Student: The target is the DUF4926 domain-containing protein from Spirosoma telluris: MEKSLQLLDIVALLSELPDEKLSIGQVGTIVEELADNVYEVEFADSKGRTLTTCAVEAKDLLKLTHELAV

The starting nanobody, numbered sequentially along its chain, is: QVQLQESGGGLVQPGGSLRLSCAASGFISSIILMRWYRQAPGEEREFVAFIVIADGTTNYADSVKGRFTISRDNGKNTLYLQMNSLKPEDTAVYFCVAATDSLRESWGQGTQVTVSS

Tutor: All structures and changes in binding here are computed predictions, unconfirmed by measurement.

Student: What does F50W do?

Tutor: This candidate is expected to be a weaker binder. The nanobody's Phe50, in CDR2, rests against the target's Leu14, Ile24, Gly25 and Leu62. With tryptophan there is no reliable docking, perhaps because the larger ring overfills this hydrophobic patch.

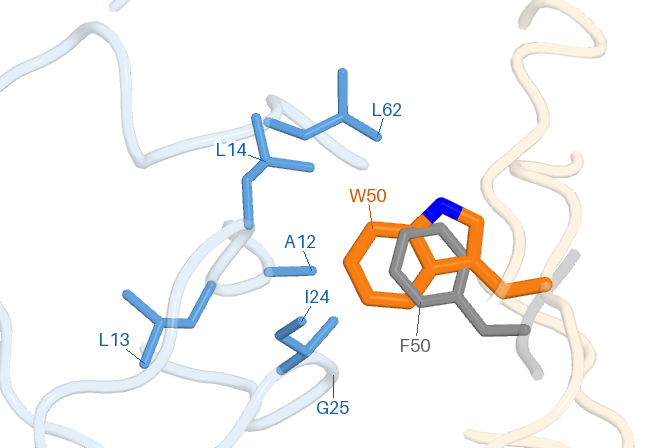
F50W near the target's Leu14, Ile24, Gly25 and Leu62, with the old side chain gray, the new orange and target residues blue. Dashes in these pictures mark polar contacts in a single prediction; the discussion ignores those that don't recur across predictions.

Student: What about R35H+V52L?

Tutor: Again, a weaker binder is expected. In the template, Arg35 of CDR1 hydrogen-bonds to the target's Gly25 backbone and touches Gln26, while Val52 of CDR2 meets the target's Leu64. Histidine is shorter and leucine bulkier, but the candidate's placement is uncertain and neither can be singled out.

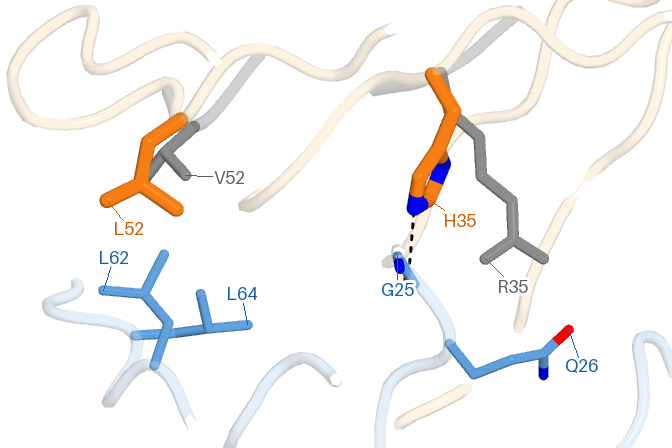
R35H+V52L near the target's Gly25, Gln26, Leu62 and Leu64.

Student: And S102R+R104T+E105D, in CDR3?

Tutor: That is expected to be a stronger binder, and it becomes the template. Binder positions 102 and 104 make no lasting contact before or after, and the shorter Asp105 only grazes the target's Ser46, which Glu105 lay against. These contacts don't explain the gain.

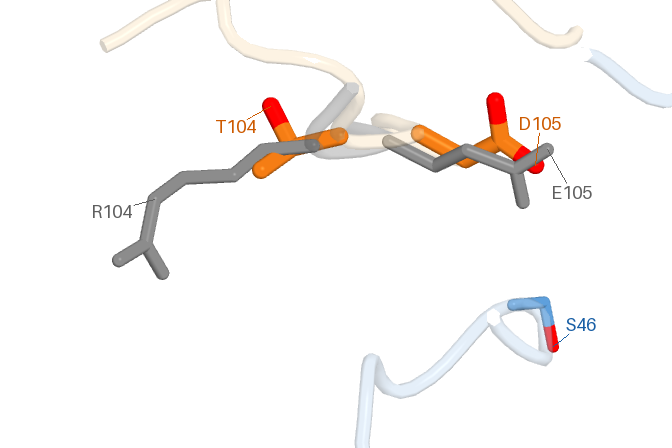
R104T+E105D near the target's Ser46.

Student: How does R35I fare?

Tutor: We expect a stronger binder, so Ile35 is carried forward. It gives up arginine's hydrogen bond but stays against the target's Gly25. Meanwhile, the binder's Thr104 gains contact with the target's Lys47, and Asp105 settles against Ser46 with a hydrogen bond between their backbones. A compact, uncharged side chain may let CDR3 seat better.

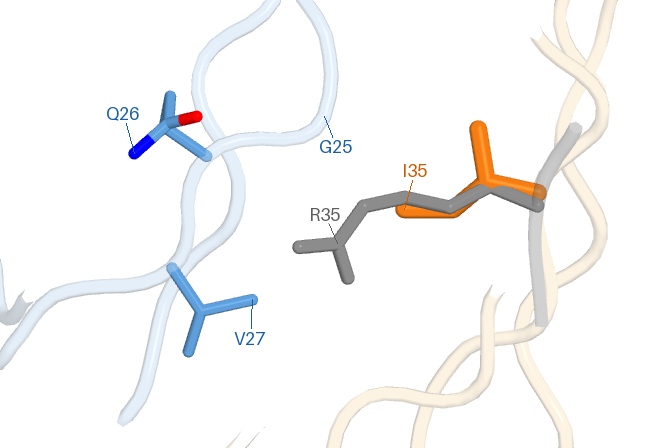
R35I beside the target's Gly25, Gln26 and Val27.

Student: What happens with F50D+D105R?

Tutor: A much weaker binder is expected, with no dependable docked arrangement. Aspartate replaces the binder's Phe50 with a charge facing the target's leucines and isoleucine, plausibly a costly mismatch. The charge reversal at 105, beside the target's Ser46, can't be judged separately here.

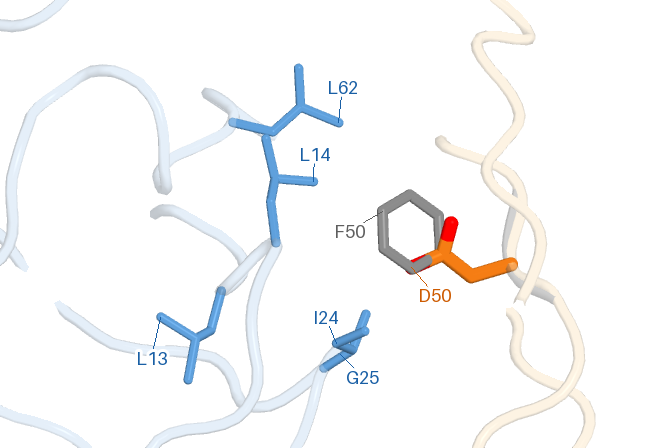
F50D, laid onto the template's pose, near the target's Leu14, Ile24 and Leu62.

Student: And I32V+L33W+F50W?

Tutor: This is expected to be a far weaker binder. In the template's CDR1, Ile32 and Leu33 both touch the target's Leu64, and Leu33 also meets Gly25. No convincing complex emerges for the candidate. Two tryptophans may crowd the surface, though only F50W has a setback of its own to point to.

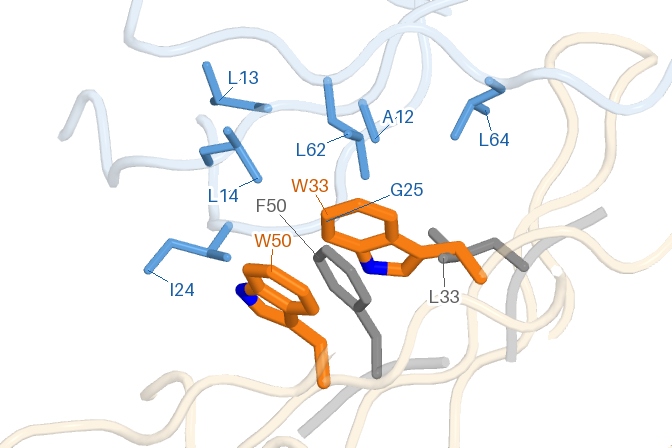
L33W+F50W near the target's Leu14, Ile24, Gly25 and Leu64.

Student: What does L103Y do in CDR3?

Tutor: It is expected to make a weaker binder. Leu103 sits against the target's Ile10, whereas tyrosine finds no stable partner. The binder's Ile32 picks up the target's His66, but Thr104 loses Lys47 and Asp105 loses its backbone bond to Ser46. The larger, more polar ring seems to unsettle the loop.

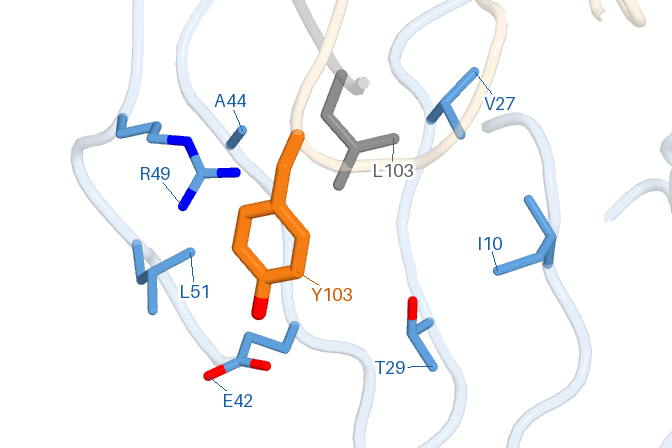
L103Y near the target's Ile10, Val27 and Ala44.

Student: What about T57V?

Tutor: It is expected to bind about as well as the template, which stays. Threonine and valine at this CDR2 position both just brush the target's Leu62, so exchanging a hydroxyl for a methyl probably matters little.

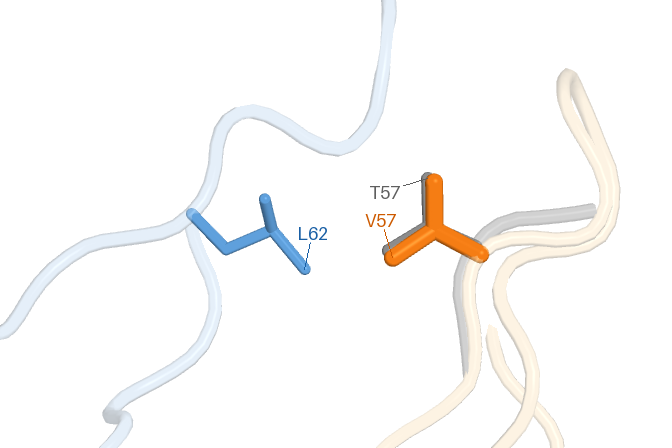
T57V beside the target's Leu62.

Student: And R102N?

Tutor: Expected binding is essentially unchanged, and Arg102 remains. Either side chain only skims the target's Gly48, suggesting that this CDR3 position needs neither arginine's length nor its charge.

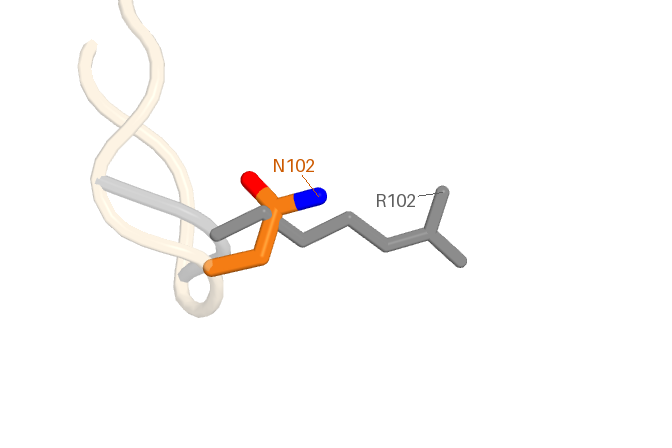
R102N, with no target residue close enough to be drawn.

Student: How about F50I+D101S?

Tutor: Expect a much weaker binder, with no trustworthy placement on the target. Isoleucine keeps binder position 50 hydrophobic, but its branch near the backbone may fit poorly. Asp101, in CDR3, has only a glancing contact with the target's Ile10, yet its replacement could also contribute.

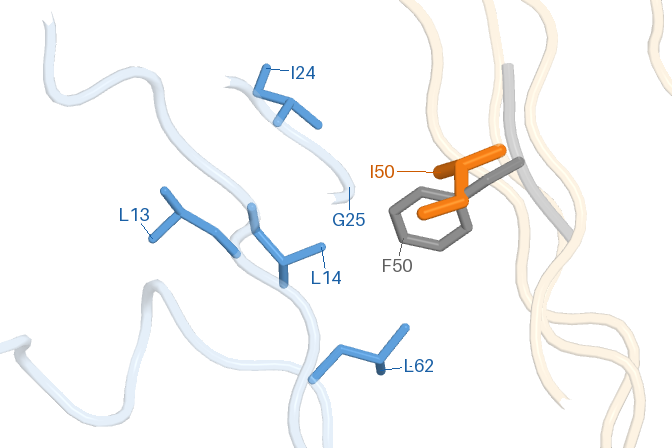
F50I near the target's Leu14, Ile24, Gly25 and Leu62.

Student: What does F50Y give?

Tutor: A far weaker binder is the expectation. Tyr50 keeps the target's Leu14 and Ile24 but loses Gly25 and Leu62, and the nanobody shifts. Its Leu33 trades Gly25 and Leu64 for Leu14, its Ile35 trades Gly25 for Ile24, and its Tyr37 hydrogen-bonds to the target's Glu16. The patch apparently has little room or use for an added hydroxyl.

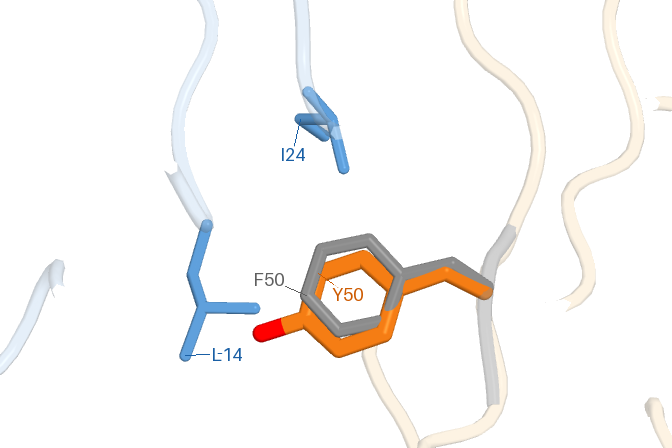
F50Y near the target's Leu14 and Ile24, with the old binder laid onto the new pose.

Student: And I32S+N59H+T104L?

Tutor: The candidate is expected to be a much weaker binder. Ser32 still meets the target's Leu64, though with less nonpolar surface, and His59 in CDR2 grazes Leu14 and Ile24 as asparagine does. Leu104 loses threonine's contact with the target's Lys47, and Asp105 lets go of Ser46. The loosened CDR3 may matter, but no substitution is isolated.

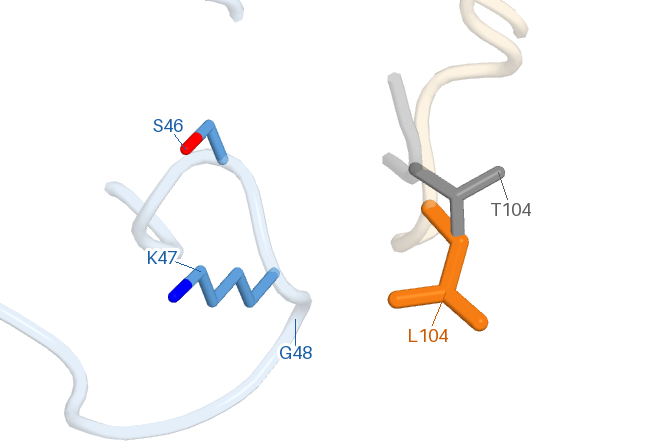
T104L near the target's Ser46, Lys47 and Gly48.

Student: What about L33S+D101Y+T104L?

Tutor: Here too, we expect a far weaker binder. Shrinking Leu33 to serine leaves the target's Gly25 and Leu64 for a faint touch on Val27. Tyr101 has no persistent contact, and Leu104 merely skirts the target's Asp45, Lys47 and Gly48. The backbone bond to Ser46 disappears in both Leu104 candidates, hinting that leucine suits this polar loop poorly.

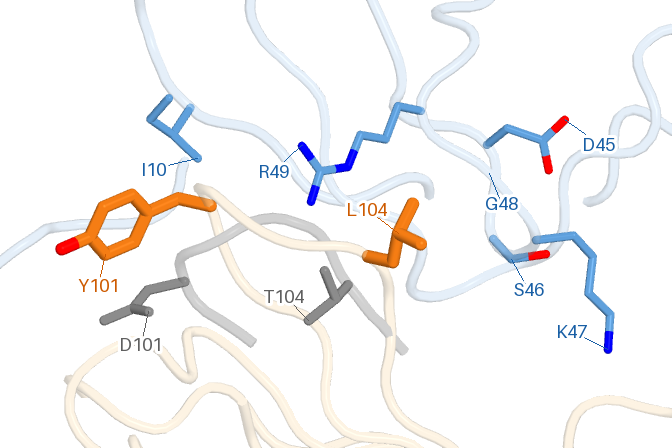
D101Y+T104L near the target's Ile10, Asp45, Ser46 and Lys47.

Student: How does V52L+A99S fare?

Tutor: It is expected to be a much weaker binder. Leu52 keeps valine's contact with the target's Leu64, and Ser99 in CDR3 presses more closely on Val27 than alanine does, while Thr104 loses the target's Lys47. Extra bulk at 52 or a hydroxyl against valine might hurt, but the contacts hardly explain so large a drop.

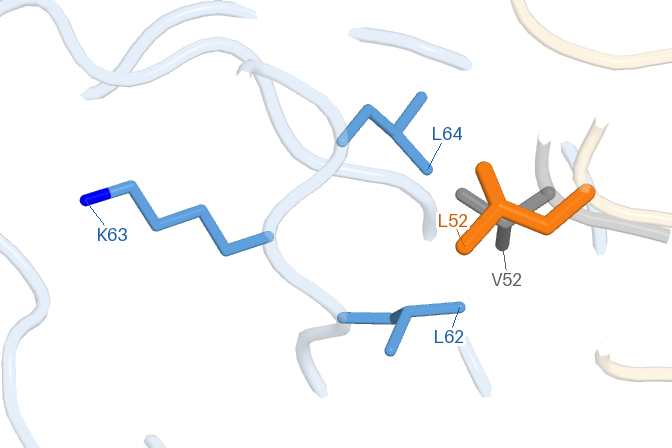
V52L near the target's Leu62, Lys63 and Leu64.

Student: And F50L+D55N, in CDR2?

Tutor: This pair is expected to give a stronger binder, and it becomes the template. Leu50 touches the target's Leu14, Gly25 and Leu62 only lightly, and position 55 has no firm contact either way. The binder's Leu33 loses Gly25, but Asn59 gains Leu14 and Asp105 adds a hydrogen bond to Ser46. Leucine, smaller than phenylalanine and branched farther out than isoleucine, may let its neighbors settle. Removing a negative charge near an acidic target could also help.

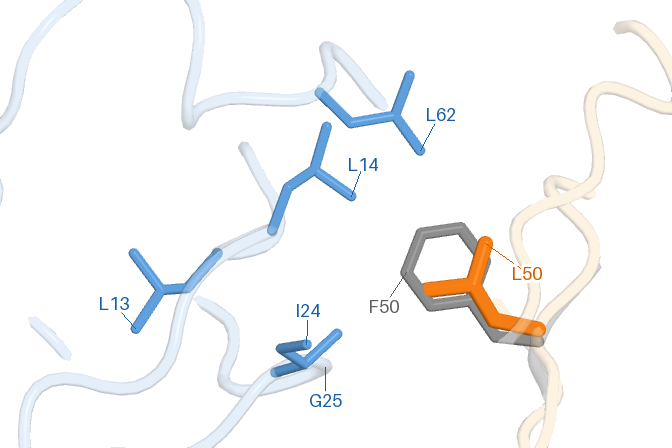
F50L near the target's Leu14, Ile24, Gly25 and Leu62.

Student: What comes of L33D+T104V+D105E?

Tutor: A far weaker binder is expected. Asp33 still meets the target's Leu64, Val104 keeps Lys47, and Ile32 gains Ile10. Glu105 retains the backbone bond to the target's Ser46 but loses the additional hydrogen bond. A charge against leucine is a plausible cost, although the three substitutions can't be separated.

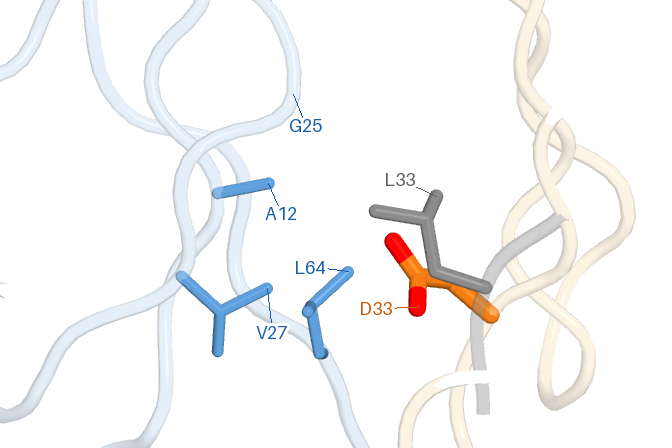
L33D near the target's Gly25, Val27 and Leu64.

Student: What about I28T+D105R?

Tutor: This is expected to be a stronger binder, and both substitutions are kept. Position 28 in CDR1 stays clear of lasting contact. Arg105 loses aspartate's additional hydrogen bond to the target's Ser46, but remains against it, keeps the backbone pairing, and hydrogen-bonds to Gln26 and the Ala44 backbone. Its reach and hydrogen-bond donors likely help, though Thr28 may contribute. It also suggests that Asp50 was the trouble in F50D+D105R.

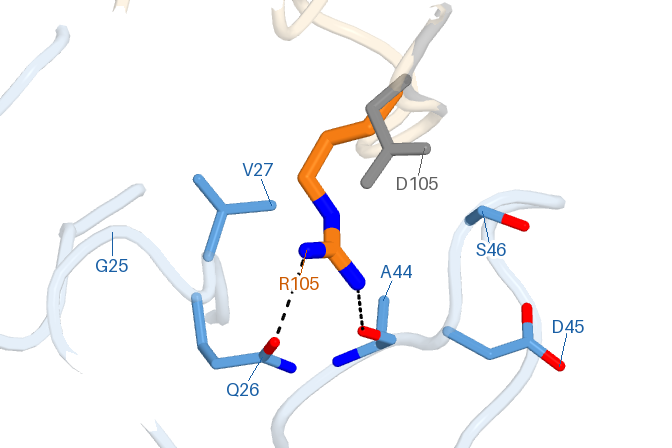
D105R near the target's Gln26, Ala44, Asp45 and Ser46.

Student: Which design is best overall?

Tutor: That last candidate, expected to be a far stronger binder than the start, with a confidently modelled interface. Relative to the start, it carries I28T+R35I+F50L+D55N+S102R+R104T+E105R: QVQLQESGGGLVQPGGSLRLSCAASGFTSSIILMIWYRQAPGEEREFVALIVIANGTTNYADSVKGRFTISRDNGKNTLYLQMNSLKPEDTAVYFCVAATDRLTRSWGQGTQVTVSS

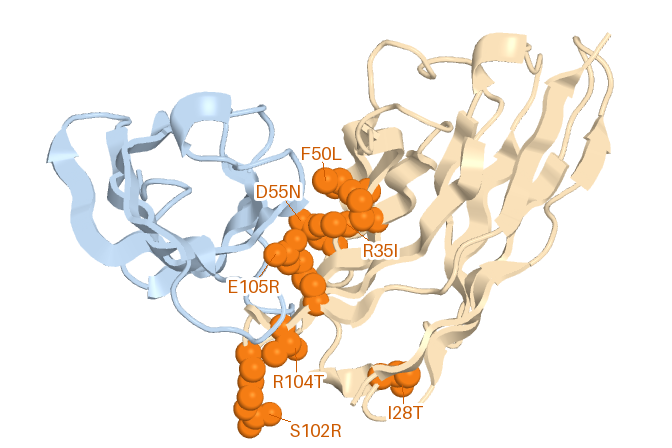
The final complex, with the target pale blue, the binder pale orange and side chains that differ from the start as orange spheres.

Student: So what does this target want from a binder?

Tutor: The predictions favor aliphatic side chains on its hydrophobic strands: the binder's Ile32, Leu33 and Val52 against the target's Leu64, Ile35 against Gly25, and Leu103 against Ile10, Val27 and Ala44. The framework's Phe47 meets the target's Ile24, whose backbone hydrogen-bonds to Tyr37. At binder position 50, leucine is favored, though only seen alongside Asn55, and phenylalanine is tolerated.

Around that core, they favor polar partners: the binder's Asn55 hydrogen-bonding to the target's His66, Asn59 against Leu14, Thr104 against Lys47, and Arg105 reaching Gln26 and Ala44 while pairing backbones with Ser46. Binder positions 57 and 102 appear more forgiving.

They disfavor tryptophan or tyrosine at binder position 50 and tyrosine at 103. On evidence from combined substitutions only, they also argue against aspartate or isoleucine at 50, tryptophan, serine or aspartate at 33, and leucine at 52 or 104.